Client: Which surface of the target does this minibinder cover?

Consultant: The target is InsJ, the insertion element IS150 protein of Escherichia coli. The 82-residue binder covers its lysine- and arginine-rich N-terminal region, crosses its middle, and lies along a strand and helix nearer the C-terminus. All structures and outcomes here are computed rather than measured, and may be mistaken.

Client: My target sequence is: MSKPKYPFEKRLEVVNHYFTTDDGYRIISARFGVPRTQVRTWVALYEKHGEKGLIPKPKGVSADPELRIKVVKAVIEQHMSLNQAAAHFMLAGSGSVARWLKVYEERGEAGLRALKIGTKRNIAISVDPEKAASALELSKDRRIEDLERQVRFLETRLMYLKKLKALAHPTKK

My starting binder is: SLIDAAEDMLDGVEPDEMDMEEKDDKLKIDADINDNEANIIIELDKKTGKIKKANMHLYSDDNLEDEAIEIVSKFIIDYNSQ

This is the structural model for those sequences.
């Protein structure tokens, strides 16, 4: 089980300093040895949720499939925006909400439950800068080829169905 | 500074947790993103300010490798082209 990069006590100390001084994020970052982006995130979480917003989250995909379902239903059934749902369920941002919504739209509730959680299957991707452009183009080419195959399959199927329709309704002379 | 530039670029990613370790020849960035579904480790060359290595770990069972390669590759190209 991965440990958080910063314990709760550190997060609270940083946030308390922010609200009790006139120091900005850059000064606080230098003082506490925490990236400026991280300080800003903790301050925002504290403003929204108080101290409980600073409790470290476990690493990996959310382990609770019921949480994923609740989040998606908040968007669809309760008409929350992606950002509102992320804030309500104390997610880091709307990216996970958008991803889970896409899974739900494609594979339903069963698809959301079937997402592997806390698996040991880590996919490691390493990109060297000198190969980044070719890696990007190769990945796009593979996706384009897949889409083109799908289009050709659907076009062939449509042509076949058109022939079946013609056979079912023969022309009169 | 290099740290400021790196943080400005990564601010748009909105990482869940982020740590930076400065060494003599490189700046190492370790960020958890997308509600802890991924981790990215970036090493910057302190002399050039450019990314010299990027590794991403995905904790998902989806076939996200091509999408992740696109995201990381585009990020490297955009960052190093400044």

Could D8Y give the binder a tighter hold?

Consultant: No, a looser hold is predicted. D8, in the binder's first helix, forms a salt bridge with target R36. Tyrosine removes the charge, a plausible cause, though the mutant cannot be placed reliably.

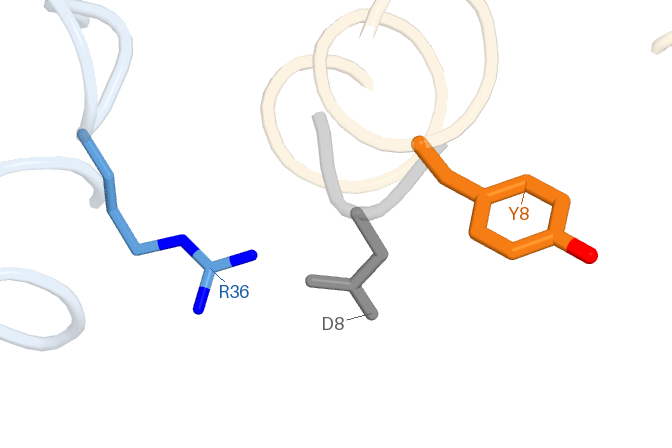
D8Y beside target R36, with the old side chain gray, the new one orange and target residues blue. These views use one predicted model apiece and draw its polar contacts as dashes; the text goes by what most predictions agree on, which may be fewer bonds.

Client: Should I expect M18W to boost binding?

Consultant: No, expect little change. In the binder's first strand, M18 rests against target P35 while its backbone hydrogen-bonds to Y6 and Q38. Tryptophan loses the Q38 bond but keeps the others, so another large hydrophobic side chain seems acceptable. M18 stays.

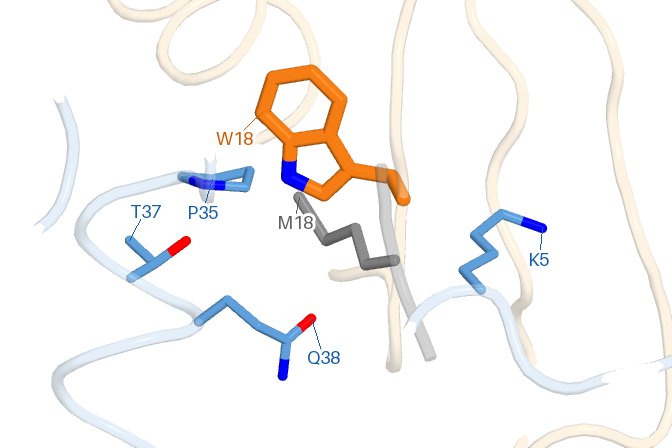
M18W with target K5, P35, T37 and Q38.

Client: If we make N36L, do we lose affinity?

Consultant: No, we gain predicted affinity. N36, in the binder's third strand, touches target K59 and pairs backbones with G60. Leucine meets target A92 instead, and that nonpolar contact may outweigh salt bridges lost elsewhere, to target K5 and R99. This mutant becomes the running best.

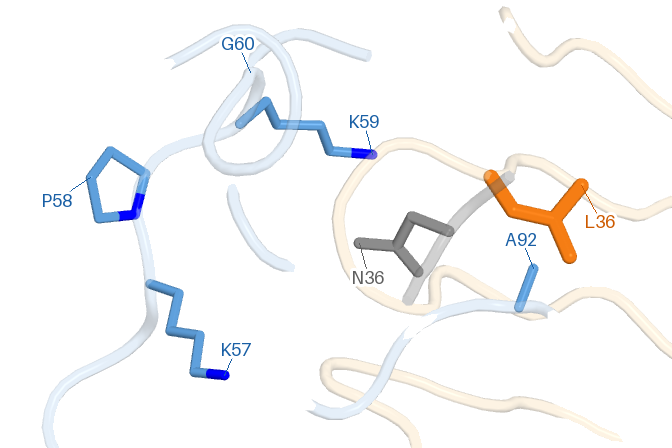
N36L with target K59, G60 and A92.

Client: What consequence does M18Q have for binding?

Consultant: Predicted binding becomes far weaker, with no dependable arrangement of the complex. Glutamine is about methionine's size but polar. Since tryptophan is tolerated, I infer that the patch at target P35 and T37 prefers a hydrophobic partner.

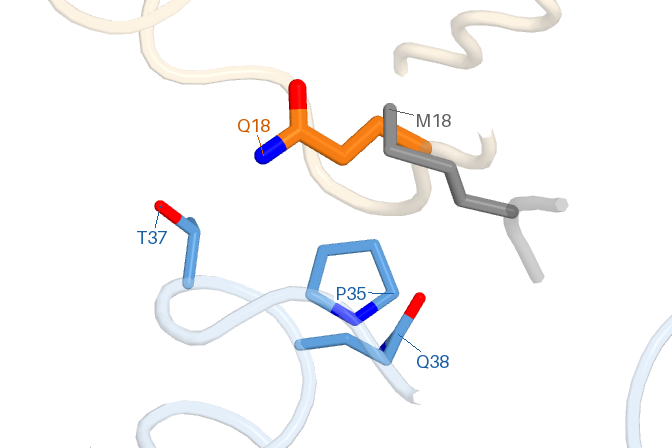
M18Q with target P35, T37 and Q38.

Client: I'm thinking about D32W. Is it worth it?

Consultant: Probably not; binding is predicted to fall. D32, in the binder's second strand, pairs with the charge of target K59. Tryptophan lies against target M1 and K59, and the binder repositions. The added bulk apparently cannot replace the salt bridge.

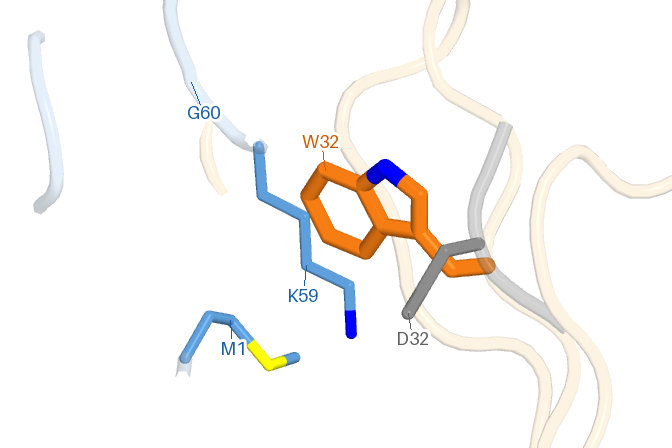
D32W with target M1, K59 and G60.

Client: Can the D16Q mutant out-bind the running best?

Consultant: No, it is predicted to fall short. D16, in the binder's first strand, makes a salt bridge to target K57, whereas neutral glutamine touches A92. Binder D4 also loses its bridges to target R26 and R36, so the cost may extend beyond the substituted site.

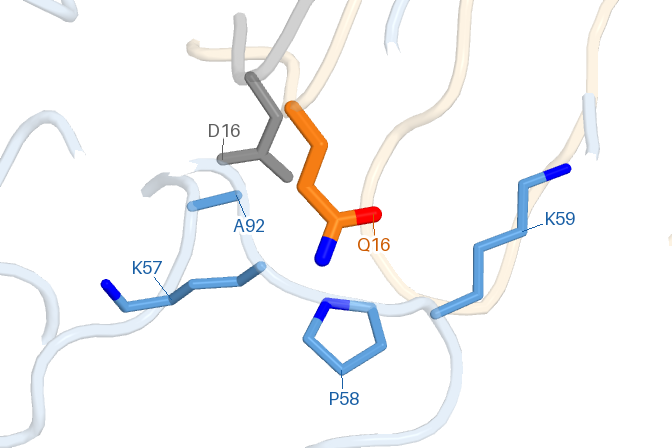
D16Q with target K57, K59 and A92.

Client: Could E67Q tighten the hold?

Consultant: No, the modelled hold stays similar. E67, in the binder's second helix, hydrogen-bonds to the backbone of target S94, while glutamine only grazes target R143. Neither that bond nor the charge appears essential. The running best still carries only N36L.

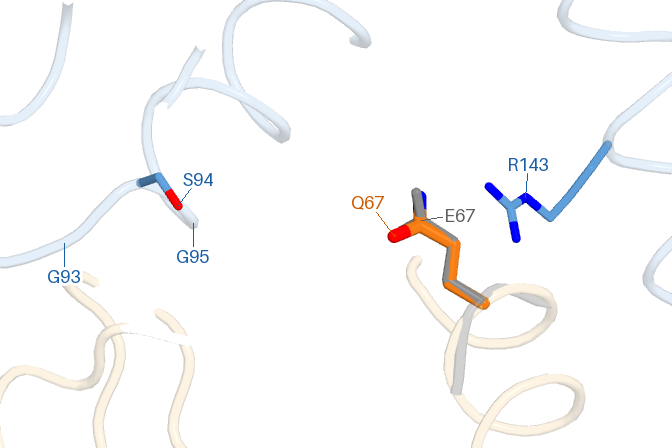
E67Q with target S94 and R143.

Client: Should I expect a boost from V13Y, N34D and Y59V together?

Consultant: No, expect a decline. Binder loop position 13 stays peripheral, brushing target G95 instead of T37 and T41. Loop position 34 leaves target M90 for salt bridges to R99 and K116 and hydrogen bonds to S96 and W100. In the binder's fourth strand, Y59 spans target K120, R121 and N122, but valine reaches only K120. That lost coverage might offset the new bridges, although no substitution is isolated.

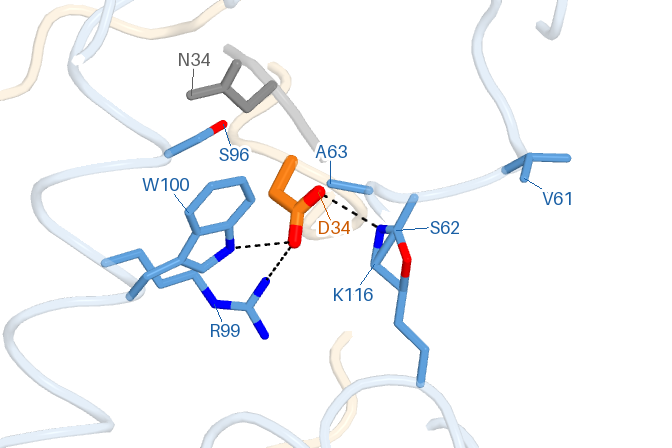
N34D with target S96, R99, W100 and K116.

Client: If we make E14P, do we lose affinity?

Consultant: No, the prediction is a gain. This binder loop residue moves from target T41 to the hydrophobic M90 and L91. Proline's nonpolar ring may suit them, and its restricted backbone may steady the loop. E14P joins N36L in the running best.

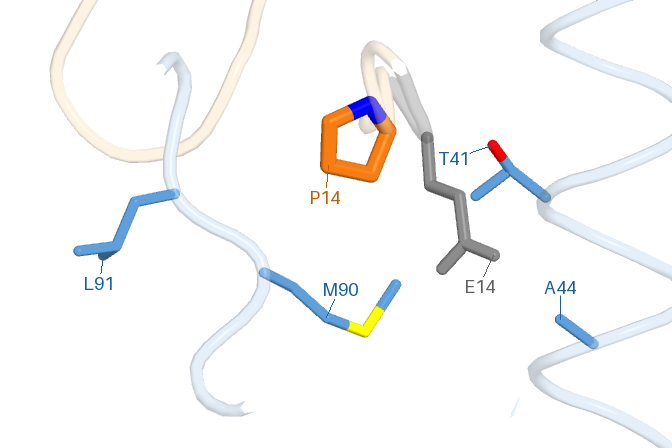
E14P with target T41, M90 and L91.

Client: What does P14F do to binding?

Consultant: Predicted binding is essentially unchanged. Phenylalanine keeps contact with target M90 and trades L91 for T41 and A44. Its tie with proline suggests that nonpolar character, or shedding glutamate's charge, matters more than rigidity. P14 stays.

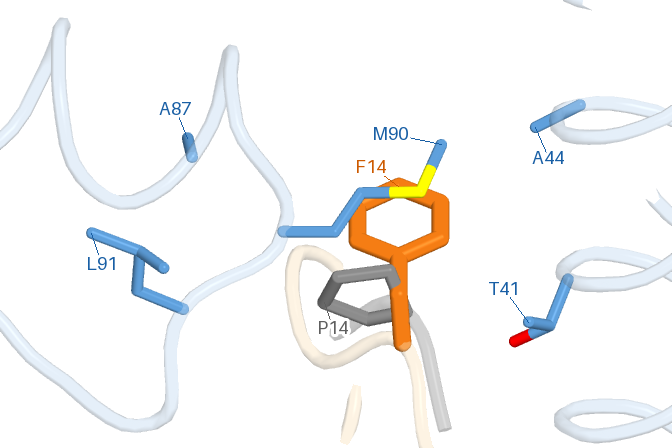
P14F with target T41, A44, M90 and L91.

Client: Is I77L worth making?

Consultant: Probably not; computed binding drops. In the binder's second helix, either side chain sits against target A132 and A133, so the local contacts don't explain it. Farther away, the binder's backbone loses hydrogen bonds to target R36 and T37, which may contribute.

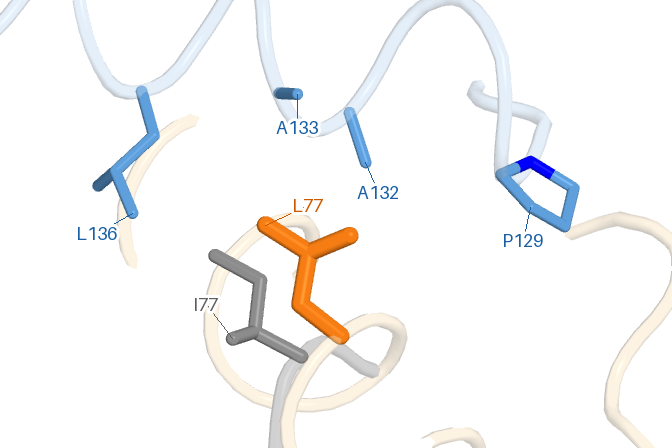
I77L with target P129, A132, A133 and L136.

Client: Can a mutant with P14F, N34D and I77L out-bind the running best?

Consultant: No, it ties in the predictions, with the binder seated differently. Binder F14 meets target R40, T41 and A44 in place of M90 and L91. Binder D34 turns a hydrogen bond with target K57 into a salt bridge and also bonds to A92 and S96. Binder L77 exchanges target A133 for P129. Gains and losses may cancel, and none of these is adopted here.

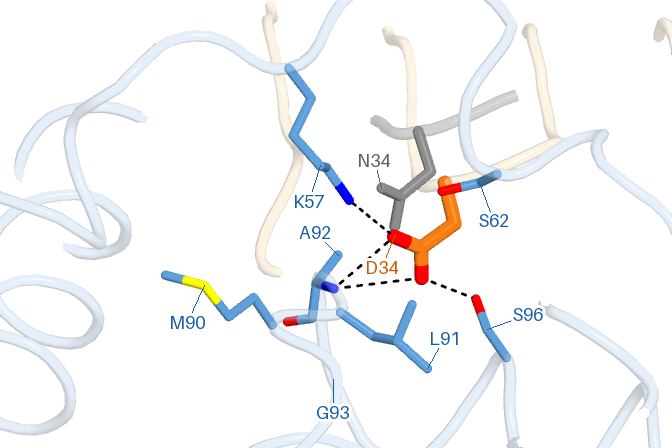
N34D with target K57, L91, A92 and S96.

Client: Could P14F, D61Y and N63D give a tighter hold?

Consultant: No, a far looser hold is predicted. Beforehand, binder P14 touches target M90 and L91, binder loop residue D61 touches target K120, and N63 in the binder's second helix hydrogen-bonds to target R121. The mutant's placement is too uncertain to assign contacts. P14F alone is neutral, so suspicion falls on D61Y, N63D or the combination.

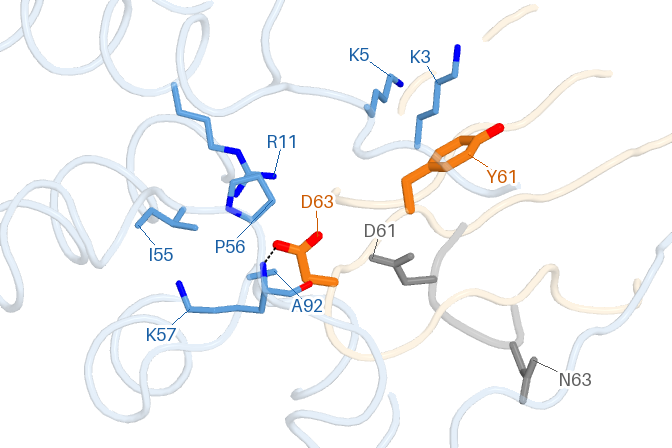
N63D and D61Y, with the old binder laid onto the new pose, near target K3, K5, R11 and K57.

Client: Should I expect V13Y, N34D and I77L to boost binding?

Consultant: Yes, a boost is predicted, and all three enter the running best. Binder position 13 gives up its backbone bond to target T37 and finds no lasting partner. Binder D34 leaves target K57 and M90 for a salt bridge with K116 and a backbone hydrogen bond to S96. Binder L77 adds target L136 to A132 and A133. The binder also resettles, bringing its D16 against target A92, G93 and G95. The charge pairing and hydrophobic contact look helpful, but each substitution also appears in a losing mutant, so the benefit seems to depend on context.

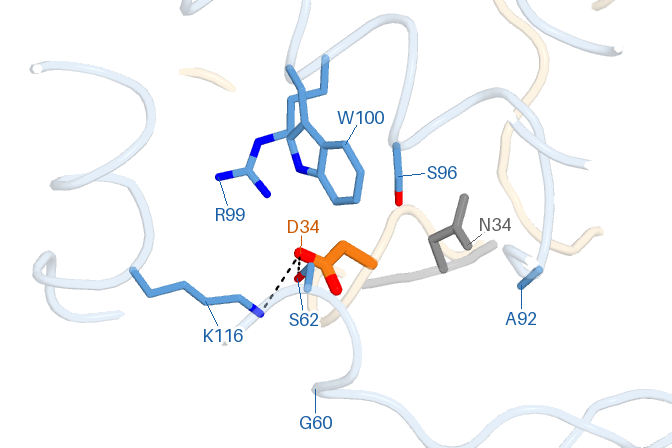
N34D with target A92, S96, R99 and K116.

Client: If we make D35W, do we lose affinity?

Consultant: Yes, predicted affinity falls sharply. Binder loop residue D35 lies against target K116 and K120, forming a salt bridge with the latter. Tryptophan leaves both for target R99. A small acid probably suits these lysines much better than a bulky neutral ring.

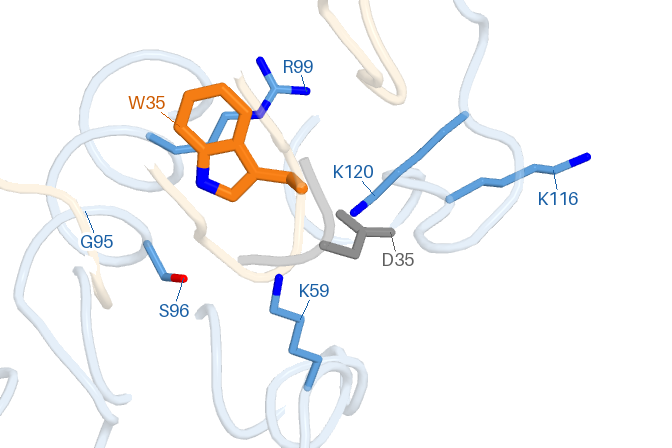
D35W with target R99, K116 and K120.

Client: What consequence do E17Q, M18A and D35Q have together?

Consultant: Modelled binding becomes far weaker, and the binder moves. In its first strand, E17 loses a salt bridge to target R11 and a bond to the K5 backbone, with glutamine touching K59 instead. Binder A18 keeps the backbone bond to target Y6 but loses P35 and Q38. Binder Q35 abandons target K116 and K120 for G95 and A98. Lost charges and lost hydrophobic bulk could both matter, but their shares cannot be separated.

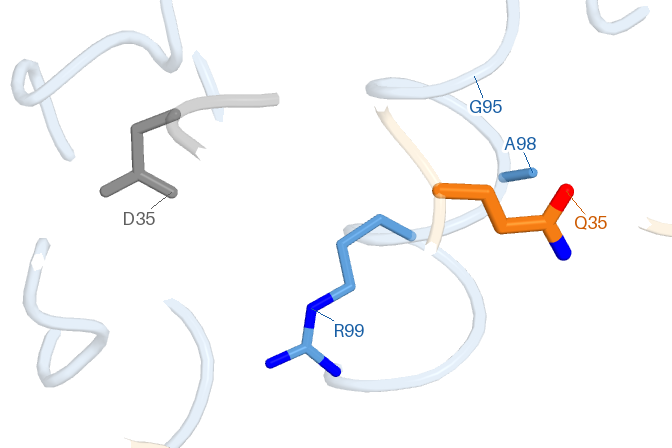
D35Q, with the old binder laid onto the new pose, near target G95, A98 and R99.

Client: Which design comes out best overall?

Consultant: The one carrying V13Y, E14P, N34D, N36L and I77L. It is predicted to bind far better than the start, with a confidently modelled interface.

Its sequence is: SLIDAAEDMLDGYPPDEMDMEEKDDKLKIDADIDDLEANIIIELDKKTGKIKKANMHLYSDDNLEDEAIEIVSKFILDYNSQ

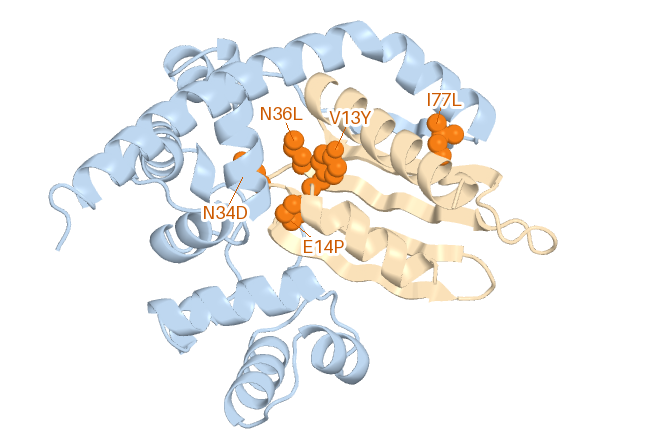
The final complex, with the target pale blue, the binder pale orange and side chains that differ from the start as orange spheres.

Client: So what does this target want from a binder?

Consultant: The predictions favor acids facing its basic surface. In the final complex, binder D8 pairs with target R36, E17 with R11, D32 with K5, D34 with K116 and D35 with K120, while binder D16 hydrogen-bonds to target G95 and S96. Single substitutions support the aspartates at 8, 16, 32 and 35; the evidence for E17 and D34 comes only from combinations.

They also favor a large hydrophobic side chain at binder position 18 against target P35, leucine at 36, and proline or phenylalanine at 14. The binder's fourth strand pairs backbones with target R121, I123, I125 and V127, and its second helix lays I69, I76 and L77 on neighboring nonpolar residues, though most of that region goes untested.

Avoid neutralizing the supported aspartates, replacing them with aromatic rings, or making position 18 polar. Judge leucine at 77 together with its accompanying substitutions, since alone it lowers predicted binding.